User: The target is the HAT C-terminal dimerisation domain-containing protein from Araneus ventricosus, or possibly one domain of it: MLLLLSHGQATIEKGFSINKKLEVENMKELSYVSQRLVCDNINSTGDSIYNIKITNIMCIYVSNARQKYVKYLEDQKLLSSQNKKRRLTSDEIQELKNKKRCLEKEIKALIRSADEFAEKAEENNDVTSICKSNSVGRSAKAKEENLLEITNAIEDLEKKIG

The starting design is a 93-residue minibinder: MPRRSGGSRSEEELEVLAALLILPNRFARKSRRLADDLEDENEDIKDEALESGDPLLAEQVEAFDAFMSKMARLLREAYEEWLEIAERAEELA

Here is the predicted structure of the unmutated complex.
Amino acid sequence: MLLLLSHGQATIEKGFSINKKLEVENMKELSYVSQRLVCDNINSTGDSIYNIKITNIMCIYVSNARQKYVKYLEDQKLLSSQNKKRRLTSDEIQELKNKKRCLEKEIKALIRSADEFAEKAEENNDVTSICKSNSVGRSAKAKEENLLEITNAIEDLEKKIG
Amino acid sequence: MPRRSGGSRSEEELEVLAALLILPNRFARKSRRLADDLEDENEDIKDEALESGDPLLAEQVEAFDAFMSKMARLLREAYEEWLEIAERAEELA
Repeated sequence: MLLLLSHGQATIEKGFSINKKLEVENMKELSYVSQRLVCDNINSTGDSIYNIKITNIMCIYVSNARQKYVKYLEDQKLLSSQNKKRRLTSDEIQELKNKKRCLEKEIKALIRSADEFAEKAEENNDVTSICKSNSVGRSAKAKEENLLEITNAIEDLEKKIG
Repeated sequence: MPRRSGGSRSEEELEVLAALLILPNRFARKSRRLADDLEDENEDIKDEALESGDPLLAEQVEAFDAFMSKMARLLREAYEEWLEIAERAEELA
């Protein structure tokens, strides 16, 4: 029986060591009480074959309960980690959407500025102003490529949530 | 304005060169604006169909939406082509 194998002798000091180890192995108050009942039963009743059989059944029950409790804690930790990941992903999507809106405004402002230079160039037949218009337009195009990347990143992250 | 380097013939050459640079930019702007106008008109029509609540009208507008979206896409492709022409014209100047 695992609770008794590591100690060989049923001393009071070994009894305390067993209790402390089982607390460290993530057992709760119910499991601790069950272990104390097993240890007290062995000491008080002696080595009758019938009492040993009852003790073995109790140890199997405690081991199963411990295993279920450990699995429950692992499942709760996993659920908490998954919820945290979903929240972080949702926050990232919102940050990207804000960045997208800001970039859209910048692109619109650049296109407006490019159009203003072009209109001046048309009035004055001014090559310098049309070249400025084209240069600003190229800057807007480069930002449109970044906008596409952000849009794709948002779509990819939304698929993960959905 | 840069200083002119020649007489009346040089001025005519500058006017042609200016036109070669200005025209691609002009038609890029026209293509973009028309695509914008088509998209805006299409959204207005879709909004009006929704307000009417008429399912037959909604079906007709949905078919029209496919056509308008295609035409807007073609105009944006033309816009990109005009931008390439403008870039090439600058490289030759």

How does it sit on the target?

Advisor: The structures and the effect of every mutation are computed predictions, not measurements. Two binder helices lie against a mostly helical surface. On the first, Leu21, Ile22 and Asn25 meet the target's Asn125 to Asn134 stretch, while Arg26, Arg29, Arg32 and Arg33 pair with acidic residues. On the second, Glu80 and Glu90 pair with the target's Lys141 and Arg138. Throughout, residues numbered 100 or above are the target's, and lower numbers are the binder's.

User: Take this as the template, meaning the best design so far. Asn25 packs on Ile130 and hydrogen-bonds to Ser133 and Asn134. Arg29 lies against Asp115 and Ala118 and pairs with Glu122. Would Asn25Tyr with Arg29Lys be predicted to mature affinity?

Advisor: No, predicted affinity erodes sharply, and no reliable pose emerges. Tyrosine may be too bulky, or lysine may not replace arginine's broad charged tip. The template stays.

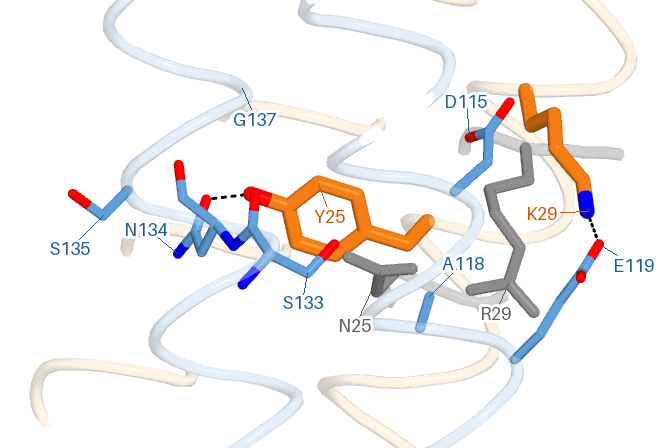
Asn25Tyr and Arg29Lys near the target's Asp115, Ala118, Ser133 and Asn134, with old side chains gray, new ones orange and target residues blue. The close-ups each come from a single predicted structure, whose polar contacts are dashed; the discussion ignores those that don't recur across predictions.

User: Arg32 touches Ile111 and pairs with Asp115. Glu80 pairs with Lys141 but sits near the like-charged Glu144. True or false: Arg32Phe with Glu80Ser changes predicted binding very little.

Advisor: False; predicted binding improves, and this becomes the template. Phe32 packs on Ile111 and Glu144, and Ser80 rests on Lys141. Covering a hydrophobic spot and removing a repulsion could each help offset the lost salt bridges.

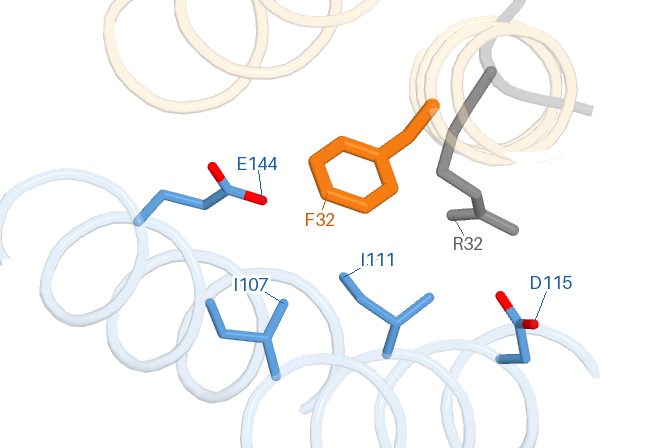
Arg32Phe beside the target's Ile107, Ile111, Asp115 and Glu144.

User: Glu39 and Glu51, on the first helix, make no steady target contact. Does Glu39Arg with Glu51Ala bring about stronger predicted binding?

Advisor: No, predicted binding weakens, so the template stands. Arg39 only grazes Glu104, Glu144 and Leu147, and Ala51 stays out of contact. Hydrogen bonds from Asn25 to Ser133 and Trp82 to Asn134 disappear, though the cause is unclear.

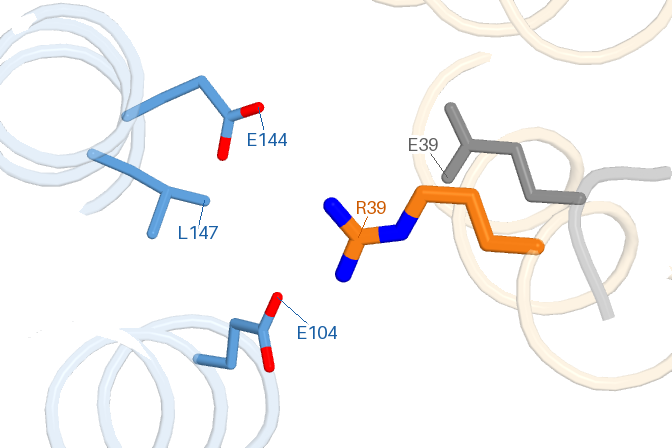
Glu39Arg near the target's Glu104, Glu144 and Leu147.

User: Leu14 brushes Val127, and Leu21 packs on Ile130. Does Leu14Ser with Leu21Val weaken the modelled interaction?

Advisor: Yes, it weakens in the model, and neither is kept. Val21 still reaches Ile130, but Ser14 loses touch, and Ala18 leaves Asn125 and Val127. Smaller side chains probably cover this hydrophobic patch less well.

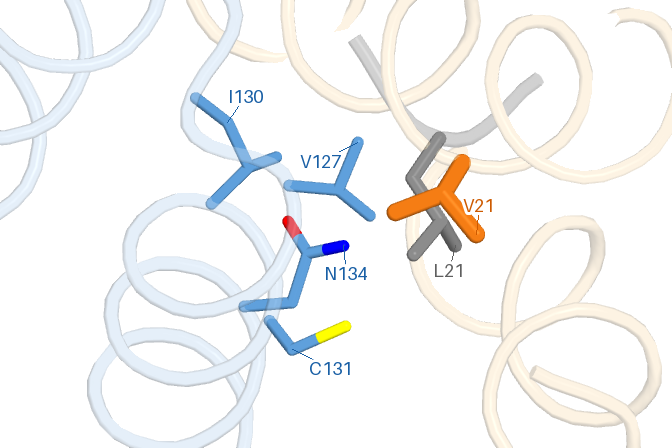
Leu21Val beside the target's Val127, Ile130, Cys131 and Asn134.

User: Ala19 skims Asn125, and Tyr79, on the second helix, lies against Gly137. Would Ala19Glu with Tyr79Asp be a stronger or a weaker candidate?

Advisor: Much weaker, the prediction suggests, so both are dropped. Glu19 still skims Asn125. Asp79 forms a salt bridge with Lys141, but Arg29 loses its bridges to Asp115 and Glu122. Glycine leaves room that a ring can fill, and a short, charged aspartate probably cannot.

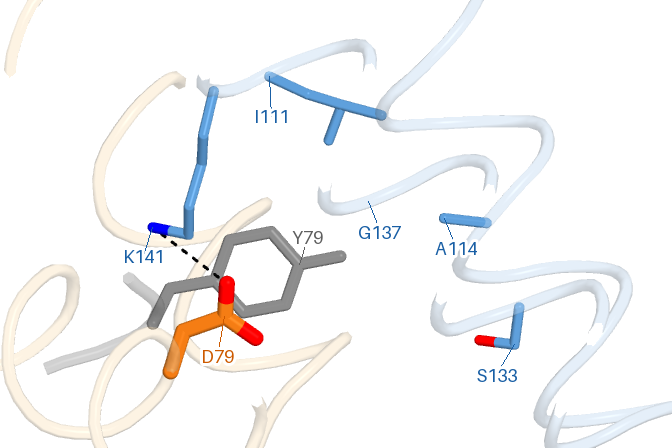
Tyr79Asp near the target's Ile111, Gly137 and Lys141.

User: Leu21 packs on Ile130, Glu39 and the loop residue Asp54 have no steady partners, and the terminal Ala93 grazes Val127. Would Leu21Met, Glu39Arg, Asp54Ser and Ala93Val together count as affinity-maturing?

Advisor: Yes, they mature predicted affinity, and all four enter the template. Met21 keeps the Ile130 contact, Val93 packs on Val127, and Tyr79 gains Ile111 and Lys141. Arg39 and Ser54 make no steady contact. Better hydrophobic coverage is a plausible reason, but no single mutation can take the credit.

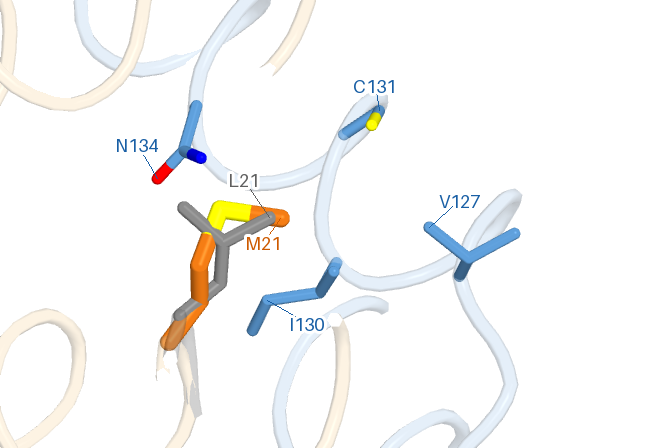
Leu21Met beside the target's Val127, Ile130, Cys131 and Asn134.

User: Glu15 brushes Asn125, Asp40 has no steady contact, and Trp82 hydrogen-bonds to Asn134. Leu83 packs on Asn134, Gly137 and Arg138, with a backbone hydrogen bond to the last. True or false: Glu15Ala, Asp40Glu, Trp82Phe and Leu83Met together change predicted binding very little.

Advisor: False; predicted binding deteriorates badly, with no trustworthy pose, and the template is unchanged. Phenylalanine lacks tryptophan's hydrogen-bond donor, which may matter, though three other mutations accompany it.

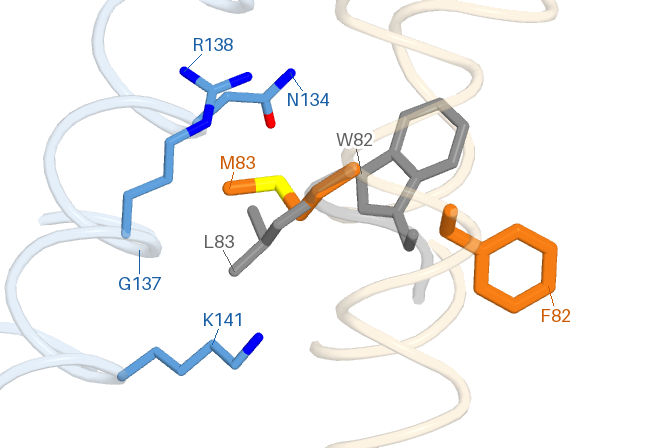
Leu83Met and Trp82Phe near the target's Asn134, Gly137, Arg138 and Lys141.

User: Leu83 has those same contacts, and Ala86 lightly touches Asn134 and Arg138. Does Leu83Tyr with Ala86Leu give stronger predicted binding than the template?

Advisor: Yes, stronger binding is predicted, making this the new template. Tyr83 lies over Gly137 and Arg138, while Leu86 packs on Asn134. The larger pair probably fills the space along this target helix better. Elsewhere, Phe32 gains Ala140 and Asp36 pairs with Lys108.

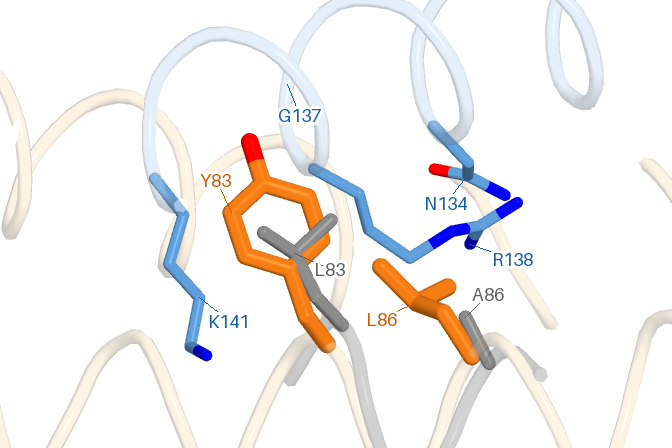
Leu83Tyr and Ala86Leu against the target's Asn134, Gly137 and Arg138.

User: Asn25 still touches Ile130 and bonds to Ser133 and Asn134. Phe32 now sits among Ile107, Ile111, Ala140, Lys141 and Glu144. Does Asn25Tyr with Phe32Met weaken the predicted interaction?

Advisor: Yes, it is predicted to weaken greatly, leaving no dependable pose, and the template holds. Both designs with Tyr25 fare this way, which suggests crowding there, but losing the ring at 32 could also contribute.

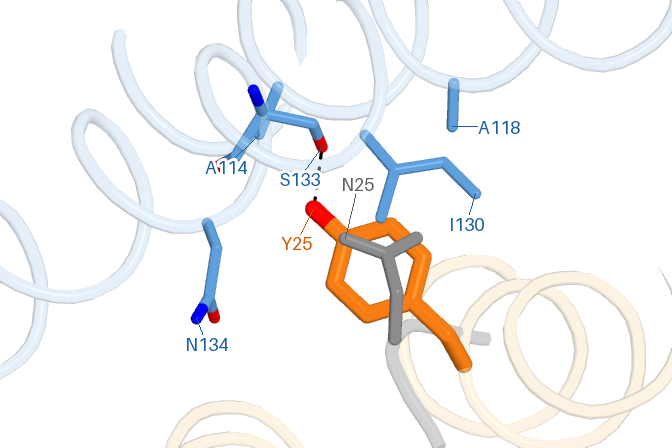
Asn25Tyr near the target's Ile130, Ser133 and Asn134.

User: Arg29 packs on Ala114, Asp115 and Ala118 and bridges Asp115 and Glu122. Phe32 occupies its pocket, Lys46 grazes Glu155, and Glu87 grazes Arg138. Would Arg29Lys, Phe32Thr, Lys46Arg and Glu87Asp make a stronger or a weaker candidate?

Advisor: Far weaker, it seems from the prediction, which finds no convincing pose. None is kept. The likelier causes are at 29 and 32: lysine may struggle to span two acids, and threonine is small for the pocket.

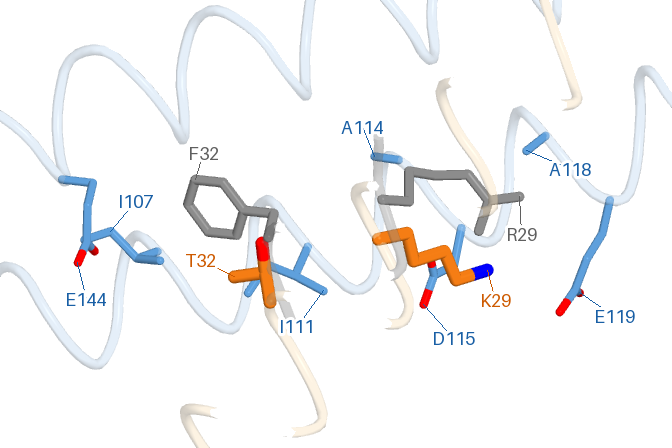
Arg29Lys and Phe32Thr, laid onto the earlier design's pose, near the target's Ile107, Ile111, Asp115 and Ala118.

User: Ile22 rests on Glu122, one of Arg29's two acidic partners. Would Ile22Ser with Arg29Gln be expected to mature affinity?

Advisor: No, expected affinity erodes steeply and the pose is uncertain, so the template remains. Neutral glutamine cannot form salt bridges and serine offers less packing, so either could be responsible.

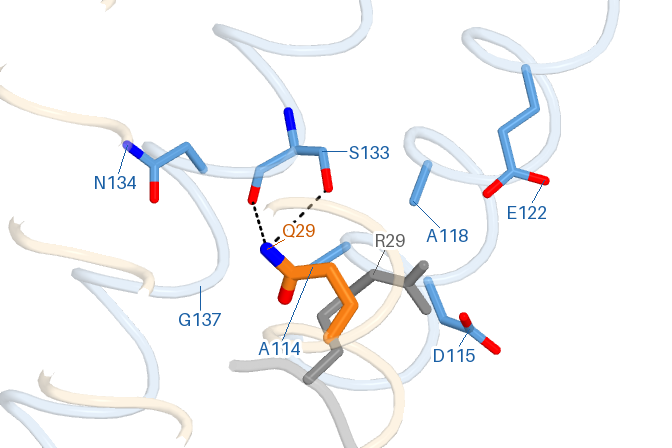
Arg29Gln near the target's Asp115, Ala118 and Glu122.

User: On the second helix, Arg76 packs on Leu148 and Glu87 just reaches Arg138. True or false: Arg76Glu with Glu87Leu changes modelled binding very little.

Advisor: False; modelled binding deteriorates, and both are set aside. Leu87 only brushes Arg138. Glu76 loses Leu148 and sits near Glu144, so repulsion is a likely cost. Arg39 also loses a salt bridge it makes with Glu104 in the template.

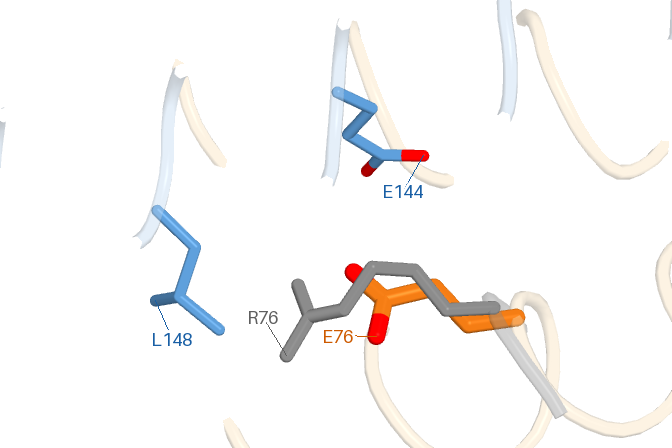
Arg76Glu near the target's Glu144 and Leu148.

User: Leu14 packs on Val127, Arg29 bridges its two acids, and Lys46 grazes Glu155. Glu90 touches Cys131, hydrogen-bonds to Asn134 and pairs with Arg138. Do Leu14Lys, Arg29Val, Lys46Ile and Glu90Lys bring about stronger predicted binding?

Advisor: No, predicted binding weakens drastically, without a credible pose, and the template stays. Val29 cannot form salt bridges, Lys90 would face a positive Arg138, and Lys14 brings charge to a hydrophobic contact. Any of these might explain it.

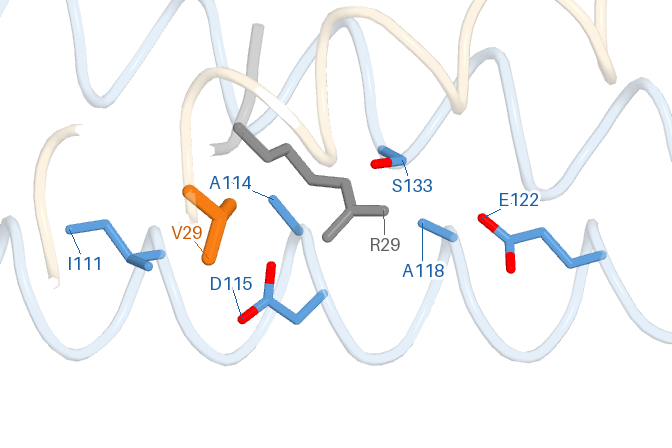
Arg29Val, laid onto the earlier design's pose, near the target's Asp115, Ala118 and Glu122.

User: Leu14 packs on Val127, Glu15 on Asn125, Met21 on Ile130, and Phe32 in the pocket by Ile107 and Ile111. Do Leu14Val, Glu15Tyr, Met21Ile and Phe32Tyr weaken the computed interaction?

Advisor: Yes, the computed interaction weakens severely, with no reliable pose, and none carries forward. Tyrosine's hydroxyl may fit the pocket poorly, or the beta-branched residues at 14 and 21 may pack less well.

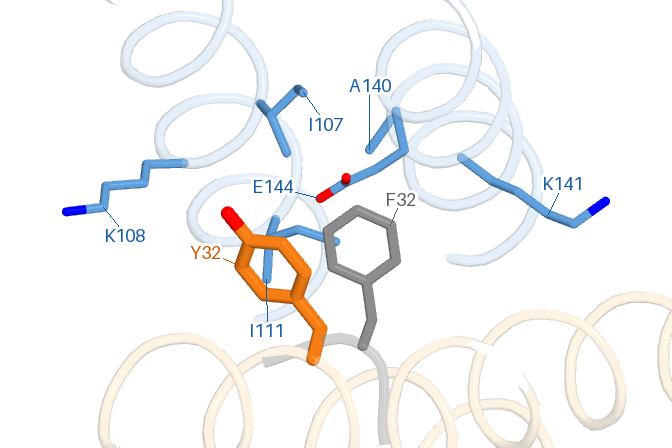
Phe32Tyr among the target's Ile107, Ile111, Ala140, Lys141 and Glu144.

User: Arg29 bridges Asp115 and Glu122, and Asp36 pairs with Lys108 while lying near Glu144. Would Arg29Ser with Asp36Tyr be a stronger or a weaker candidate?

Advisor: Much weaker, as modelled, so the template stands. Tyr36 packs on Ile107, Lys108 and Ile111 and hydrogen-bonds to Glu144, while Ser29 hydrogen-bonds to Asp115. These contacts apparently cannot repay the salt bridges lost at both positions, along with Arg39's to Glu144.

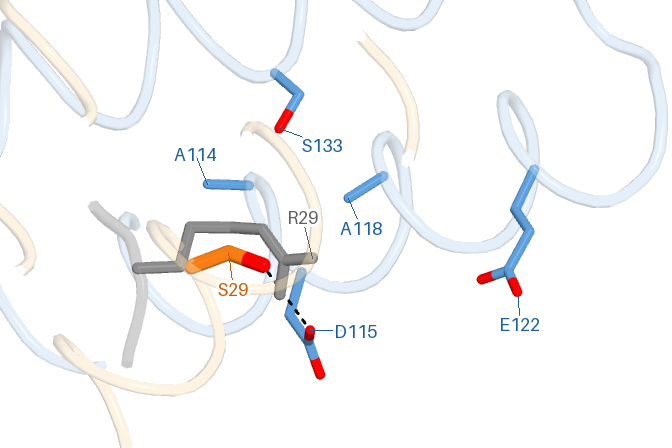
Arg29Ser near the target's Asp115, Ala118 and Glu122.

User: Asn25 bonds to Ser133 and Asn134, and Phe32 packs in its pocket. Would Asn25Thr with Phe32Val be predicted to mature affinity?

Advisor: No, predicted affinity erodes heavily, no firm pose emerges, and neither is kept. Threonine may not reproduce the amide's hydrogen bonds, and valine probably underfills the pocket. Since threonine is small, bulk alone is unlikely to be the whole story at 25.

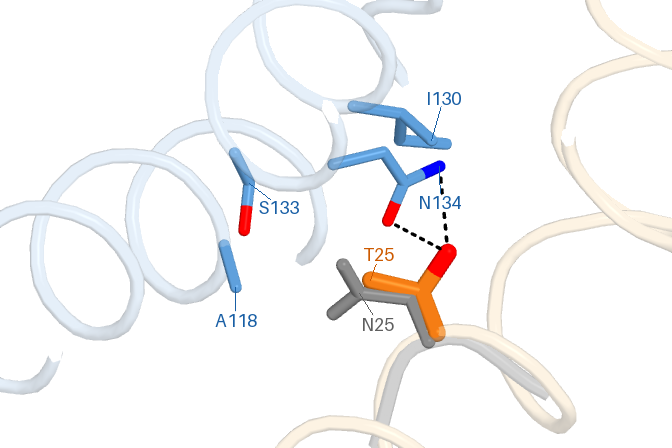
Asn25Thr near the target's Ile130, Ser133 and Asn134.

User: Which design is best overall?

Advisor: The template carrying Leu21Met, Arg32Phe, Glu39Arg, Asp54Ser, Glu80Ser, Leu83Tyr, Ala86Leu and Ala93Val. It has a confidently modelled interface and is predicted to bind far better than the start: MPRRSGGSRSEEELEVLAALMILPNRFARKSFRLADDLRDENEDIKDEALESGSPLLAEQVEAFDAFMSKMARLLREAYSEWYEILERAEELV

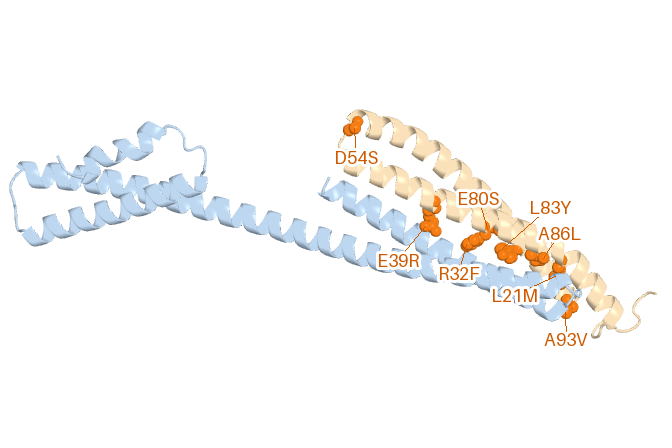
The whole final complex, with the target pale blue, the binder pale orange and side chains that differ from the start as orange spheres.

User: What does this target want from a binder?

Advisor: The predictions favor three anchors on the first helix: asparagine at 25 bonding to Ser133 and Asn134, arginine at 29 spanning Asp115 and Glu122, and phenylalanine at 32 against Ile107, Ile111 and Ala140. Every design replacing one of these fares far worse, though always with other mutations present.

Around them, the predictions favor hydrophobic side chains at 14, 21 and 93 over Val127 and Ile130, and large ones at 79, 83 and 86 along Asn134 to Lys141. Complementary charges complete the interface, with Glu90 facing Arg138 and Arg39 facing Glu104 and Glu144, although Arg39's own benefit is unproven. They argue against shrinking the hydrophobic contacts, placing acids at 76 or 79, and trading Arg29's salt bridges for packing elsewhere.